Changing a minibinder against a VapC45 PIN-like domain

Our target is the VapC45 PIN-like domain-containing protein from Actinomycetes. The site is a largely helical surface with a loop beside it, and we approach it with a three-helix binder of 89 residues.

Here is the target: MRLLLDEDVPMQFVEPIRRLLPGHDVSHVVDLGWKSKKDVHLLRDARQRGFDAILTNDSSQLSSPDECRAIRDSGLHHIRYRQSTKRGLDGLAYALAGVVAAIRPIVEELALEPEQRLVLVREIAVSTRHEVTNPRTDPPAYWPRAQQKRRPRSNK

And here is the starting binder: MSIEEKLQQFHDLIVESAVLILQIVNAEKELEEEGGDGEIEEELKKLKEELKKLIEIMEKMVPEFEDELPEELKQALRMITEIYEFLNQ

The site takes in the target's helical residues from Gln12 to Leu20 and from Leu89 to Pro105, plus the loop from Ile124 to Thr128. The binder faces it with helices 1 and 3. Every structure and effect you will see is computed, and none is measured. Each candidate makes two changes to the best binder so far, which I call the template, and is compared with it.

1. We begin with proline 70 to leucine and glutamate 82 to glutamine. Pro70, in a binder loop, grazes target Val126, while Glu82 forms a salt bridge with target Arg104. The candidate scores far below the template, and we keep neither change. It cannot be placed on the target with confidence. Losing the charge pair could be responsible, but so could losing a proline that stiffens the loop.

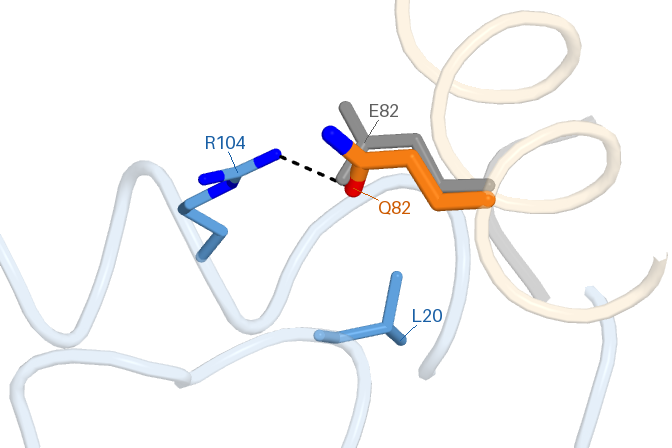
Glutamate 82 to glutamine near Leu20 and Arg104, with the old side chain gray, the new one orange and target residues blue. Each close-up shows one of several predicted models, with close polar atoms joined by dashes; the text follows the consensus of the predictions, so the two can differ.

2. Next come isoleucine 21 to methionine and methionine 79 to glutamine. Ile21 rests on target Leu96, and Met79 lies against target Leu20, Val100 and Arg104. This pair ranks worse and is dropped. Met21 still reaches Leu96, though binder Ala18 no longer does. Gln79 keeps its neighbors and hydrogen-bonds to Arg104, but that may be poor compensation for putting an amide against two hydrophobic residues.

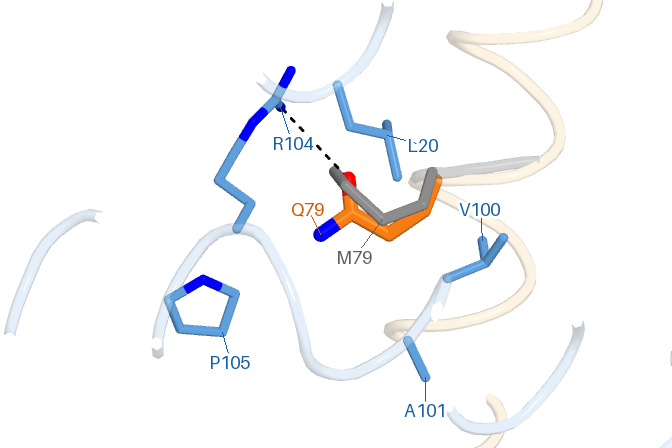
Methionine 79 to glutamine, with target Leu20, Val100 and Arg104.

3. At the binder's C-terminal end, we take phenylalanine 86 to glutamine and glutamine 89 to asparagine. Phe86 leans on target Arg19, and Gln89 has no stable partner. The calculation disfavors the pair, so the template stands. Gln86 gains hydrogen bonds with Arg19, while Asn89 remains unengaged. Perhaps a flat ring suits the arginine better than those bonds do.

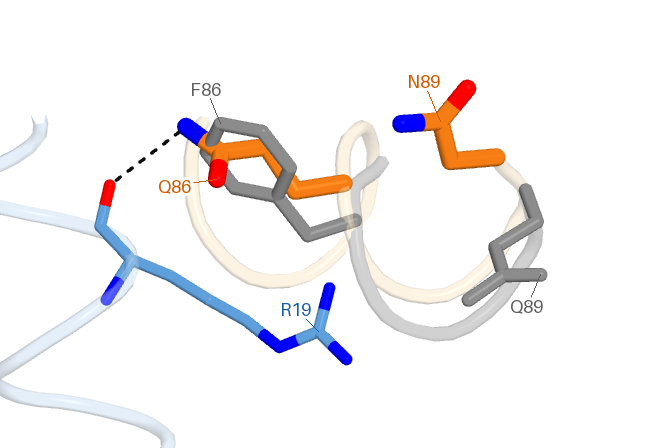
Phenylalanine 86 to glutamine and glutamine 89 to asparagine, with target Arg19.

4. Now consider lysine 29 to tyrosine and arginine 78 to glutamine. Neither original residue has a lasting contact with the target. The pair is predicted to be neutral, and we leave it behind. Tyr29 finds no partner and Gln78 only brushes target Arg104, so both positions probably lie outside the working interface.

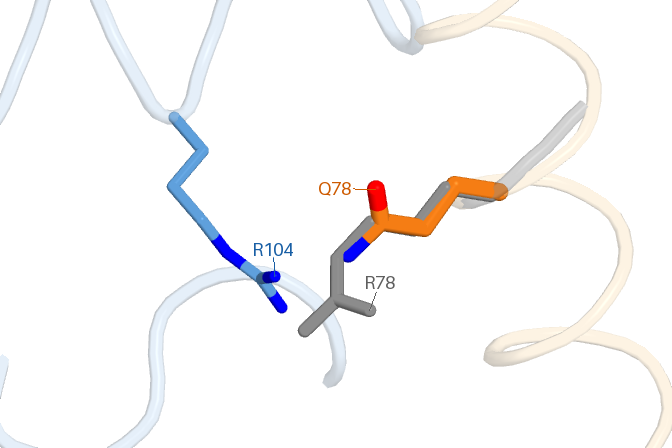
Arginine 78 to glutamine, beside target Arg104.

5. Here we combine glutamine 23 to methionine with phenylalanine 86 to asparagine. Gln23 sits against target Leu89, and Phe86 against target Arg19. The result scores below the template and is set aside. Both new residues keep those partners. This is another decline with a small amide at 86, which casts suspicion on losing the ring, although Met23 may contribute.

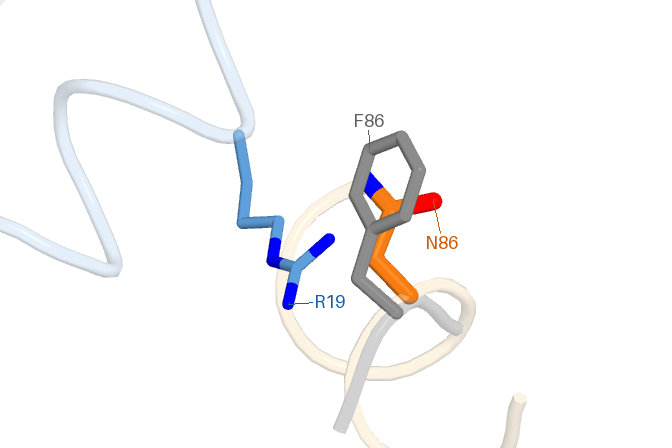
Phenylalanine 86 to asparagine, next to target Arg19.

6. We try glutamine 23 to asparagine, facing target Leu89, with alanine 76 to valine, facing target Ala101. The prediction is deleterious, and neither is kept. The shorter Asn23 hardly reaches Leu89. Val76 still meets Ala101, but binder Ala18 loses target Leu96 and Ala97. One reading is that the extra bulk at 76 props the surfaces apart.

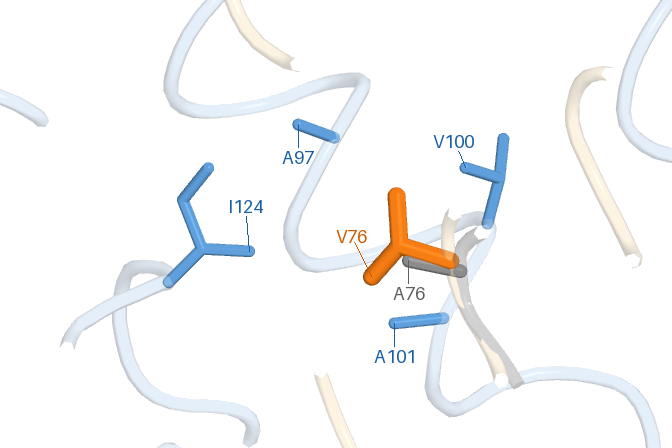
Alanine 76 to valine, among target Ala97, Val100, Ala101 and Ile124.

7. Take leucine 22 to lysine and glutamate 82 to isoleucine. Leu22 nestles among target Phe13, Leu89, Leu92, Ala93 and Leu96, and Glu82 pairs with target Arg104. This candidate ranks far worse and is discarded. No reliable binding arrangement emerges. Burying a charge in a hydrophobic pocket is usually costly, and the salt bridge is gone too, so either change could account for it.

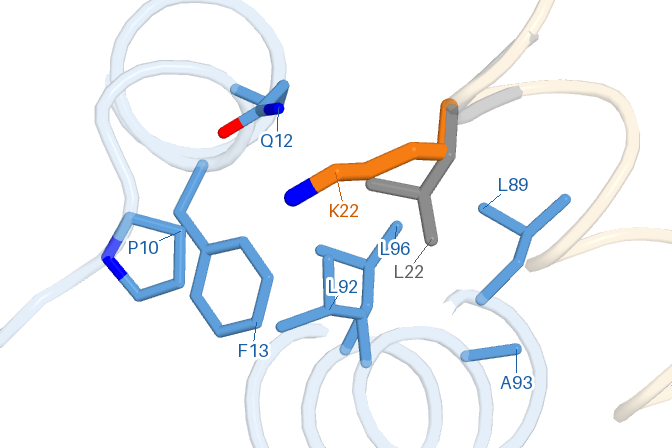
Leucine 22 to lysine, laid onto the template's pose, with target Phe13, Leu89, Leu92, Ala93 and Leu96.

8. On helix 3 we change glutamate 72 to histidine and glutamine 75 to histidine. Glu72 touches target Thr128 and Arg129, hydrogen-bonding to the latter's backbone, and Gln75 rests on target Ala101. The calculation favors the pair, which gives us a new template. His72 hydrogen-bonds to the target backbone at Ala125, Val126 and Thr128 and lies against Ser127 and Thr128. His75 settles on target Pro105. Histidine can both donate and accept hydrogen bonds, which plausibly suits an exposed loop backbone, but we cannot divide the credit between the two changes.

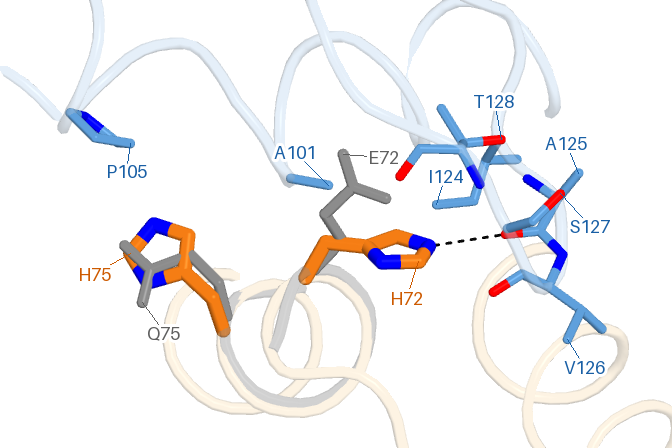
Glutamate 72 to histidine and glutamine 75 to histidine, with target Ala101, Pro105 and the loop from Ile124 to Thr128.

9. Back on helix 1, we make valine 15 to threonine and asparagine 26 to threonine. Val15 meets target Tyr94, while Asn26 now only skims target Gln12. The candidate ranks worse, so the template is unchanged. The contacts stay as they were and do not explain the decline. A hydroxyl at 15 may be unwelcome against the aromatic ring.

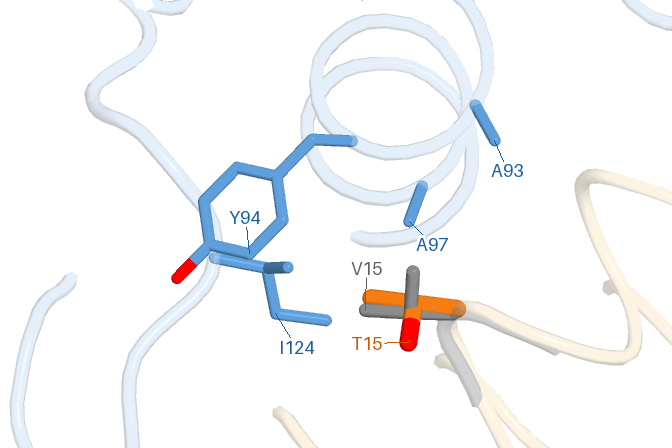
Valine 15 to threonine, near target Ala93, Tyr94, Ala97 and Ile124.

10. Now we have isoleucine 14 to glycine and alanine 18 to leucine. Ile14 just reaches target Ala97, and Ala18 fits against target Ala93, Leu96 and Ala97. The pair is predicted to be strongly deleterious and is dropped. Gly14 has no steady contact, Leu18 loses Ala93, and binder Ile21 and Ile83 come away from target Leu96 and Val100, respectively. Leucine may crowd this spot, and glycine may also weaken the helix.

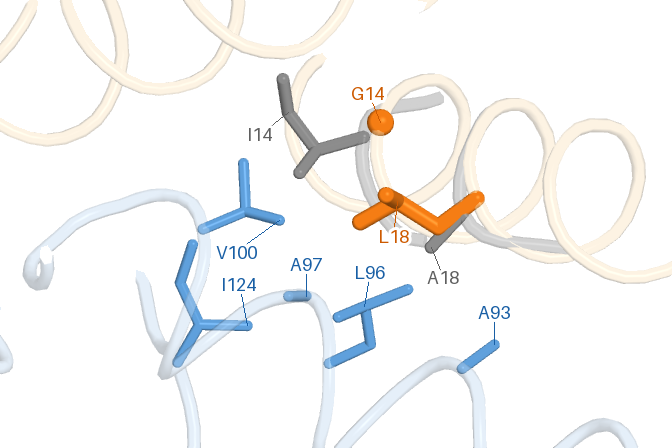
Alanine 18 to leucine and isoleucine 14 to glycine, facing target Ala93, Leu96 and Ala97.

11. We pair isoleucine 40 to leucine with phenylalanine 86 to tyrosine. Ile40, on helix 2, does not engage the target, and Phe86 lies on target Arg19. The candidate scores level with the template, which we retain. Leu40 is equally uninvolved, and Tyr86 stays on Arg19. That fits the idea that the ring is what matters there.

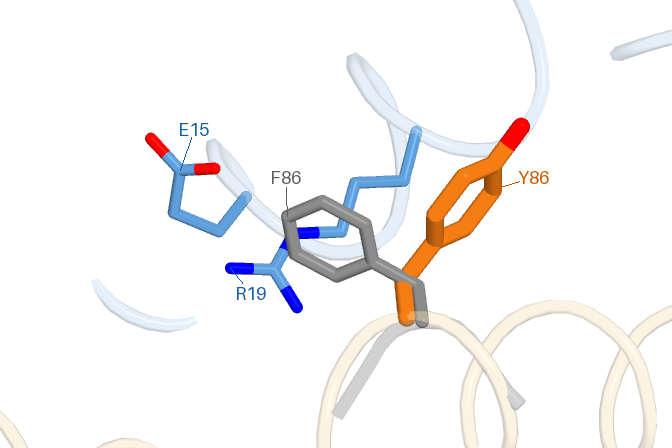
Phenylalanine 86 to tyrosine, with target Glu15 and Arg19.

12. Consider alanine 18 to tyrosine and phenylalanine 86 to serine. Again, Ala18 faces target Ala93, Leu96 and Ala97, and Phe86 faces target Arg19. The calculation strongly disfavors this candidate, and we move on without it. Tyr18 extends to target Val100, and Ser86 hydrogen-bonds to Arg19. However, binder Ile21 loses target Leu96, Ala76 loses target Ala101, and His72 loses its bond to target Thr128. Bulk at 18 probably shifts the fit, with the missing ring at 86 a possible further cost.

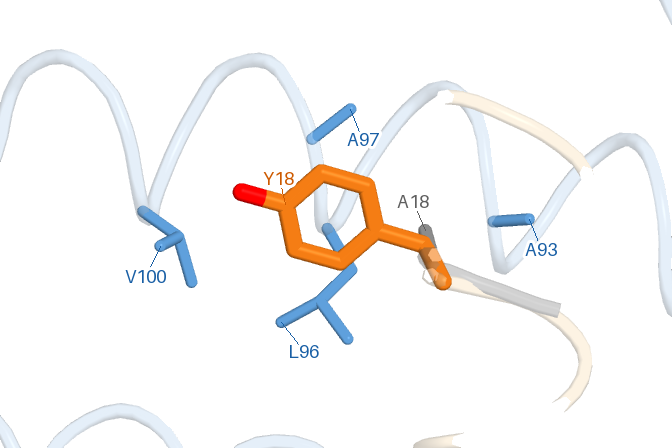
Alanine 18 to tyrosine, against target Ala93, Leu96, Ala97 and Val100.

13. Next are valine 15 to isoleucine, at target Tyr94, and phenylalanine 86 to histidine, at target Arg19. The ranking is about the same, and neither change is adopted. Both residues keep their partners. Each also preserves the character of the original, hydrophobic at 15 and aromatic at 86, which likely explains the tolerance.

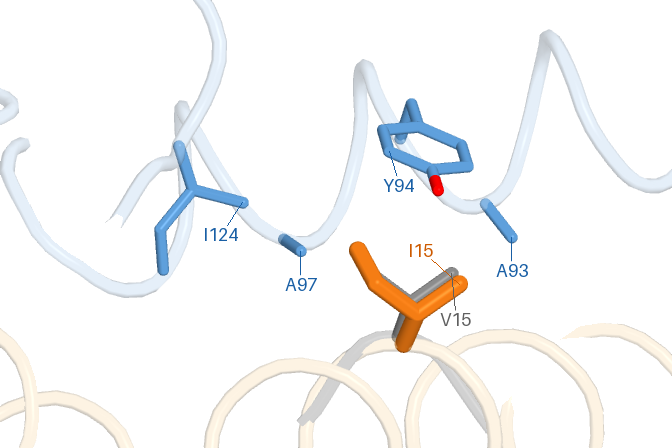
Valine 15 to isoleucine, beside target Ala93, Tyr94, Ala97 and Ile124.

14. We turn to histidine 11 to valine and leucine 87 to tyrosine. His11 touches target Tyr94, Ile124 and Ala125 and hydrogen-bonds to the Ile124 backbone, while Leu87 has no regular partner. This candidate scores above the template and replaces it. Val11 gives up the hydrogen bond and Tyr94, but lies along Ile124, Ala125 and Val126. Tyr87 lightly touches target Glu15 and Pro16. Elsewhere, binder His75 gains target Arg104, and Phe86 gains target Glu15. Valine may better match the loop's hydrophobic side chains, though Tyr87 could share the credit.

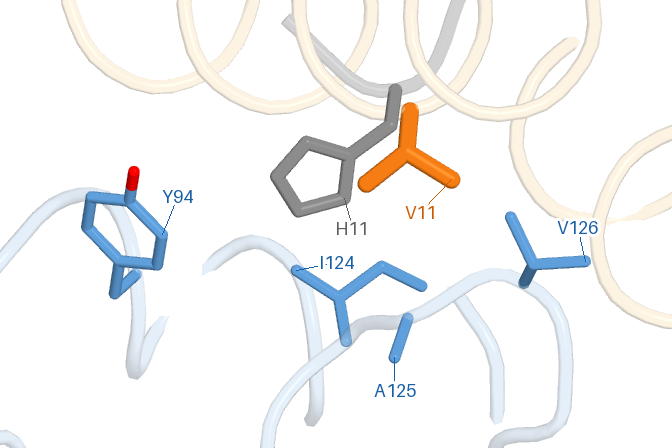
Histidine 11 to valine, with target Tyr94, Ile124, Ala125 and Val126.

15. Here the changes are methionine 79 to tryptophan and glutamate 82 to aspartate. Met79 covers target Leu20, Val100 and Arg104, and Glu82 makes the salt bridge to Arg104. The pair is predicted to be deleterious and is not carried forward. Trp79 hydrogen-bonds to the backbone of target Pro16 and adds target Leu96, but leaves Arg104. Asp82 scarcely reaches that arginine, and binder His75 loses it too. Loosening the hold on Arg104 seems to outweigh the new contacts.

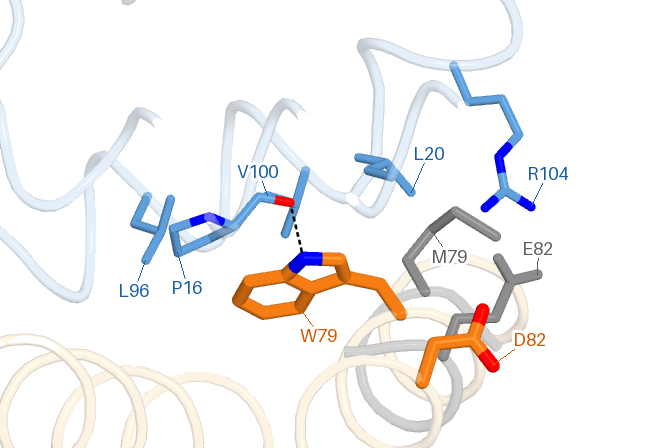
Methionine 79 to tryptophan and glutamate 82 to aspartate, with target Pro16, Leu20, Leu96, Val100 and Arg104.

16. We test leucine 7 to lysine and glutamine 23 to lysine. Leu7 rests against target Val126, and Gln23 against target Leu89. The calculation shows no clear preference, so the template stays. Both lysines keep these contacts, presumably using their hydrocarbon stems while the charges remain in solvent.

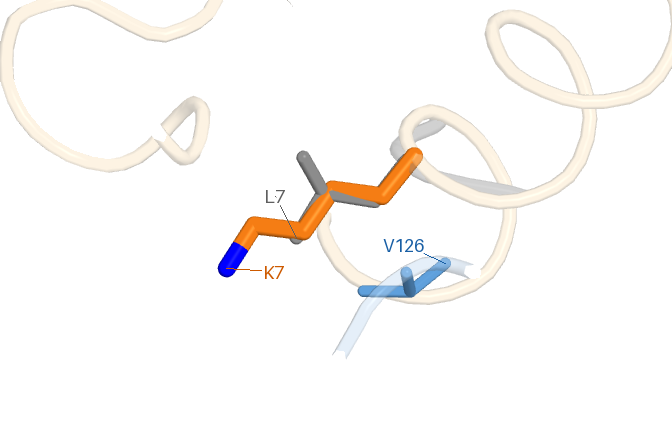
Leucine 7 to lysine, next to target Val126.

17. Now take leucine 7 to phenylalanine, at target Val126, and alanine 18 to asparagine, at target Ala93, Leu96 and Ala97. The prediction is neutral, and we keep the template. Both new residues hold the same partners, although binder Ile21 loses target Leu96 and His75 loses target Arg104. Asparagine is smaller than leucine or tyrosine, which may be why it is accommodated at 18.

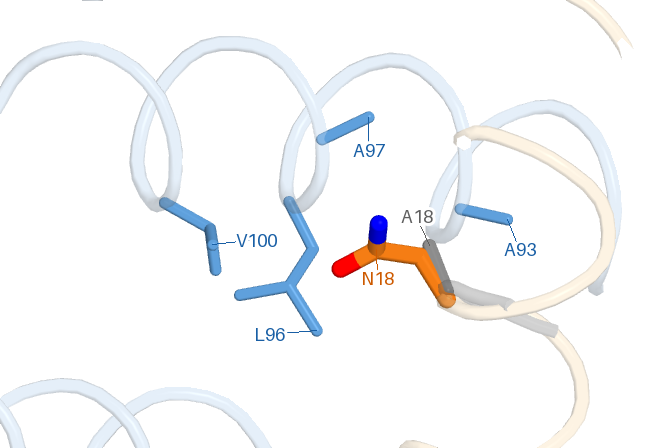
Alanine 18 to asparagine, facing target Ala93, Leu96, Ala97 and Val100.

The best design, then, is candidate 14. It carries histidine 11 to valine, glutamate 72 to histidine, glutamine 75 to histidine and leucine 87 to tyrosine. It ranks far better than the starting binder, and its interface is predicted with confidence.

Here is its sequence: MSIEEKLQQFVDLIVESAVLILQIVNAEKELEEEGGDGEIEEELKKLKEELKKLIEIMEKMVPEFEDELPEHLKHALRMITEIYEFYNQ

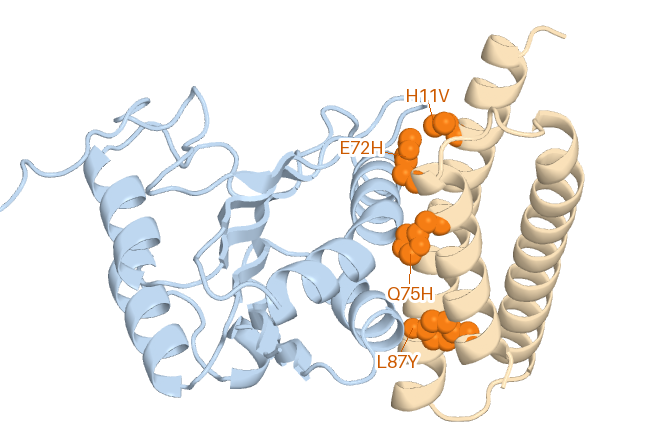
The final complex, with the target pale blue, the binder pale orange and the side chains that differ from the start as orange spheres.

So what does this target want? Since the changes come in pairs, these lessons are inferences. On binder helix 1, the predictions favor a hydrophobic face: Leu22 in the pocket by target Phe13 and Leu96, valine or isoleucine at 15 against target Tyr94, a small residue at 18, and Val11 along the target loop. Positions 7 and 23 look more tolerant, and both accept lysine.

On helix 3, they favor His72 at the target loop's backbone together with His75 by target Pro105, and a small residue at 76. They also favor the flexible, hydrophobic Met79 against target Leu20 and Val100, Glu82 with the length and charge to pair with target Arg104, and an aromatic ring at 86 on target Arg19.

The predictions argue against bulk at 18 or 76, a buried charge at 22, giving up the salt bridge at 82, and trading hydrophobic or aromatic contact at 15, 79 or 86 for a polar side chain without a ring, even one that adds a hydrogen bond.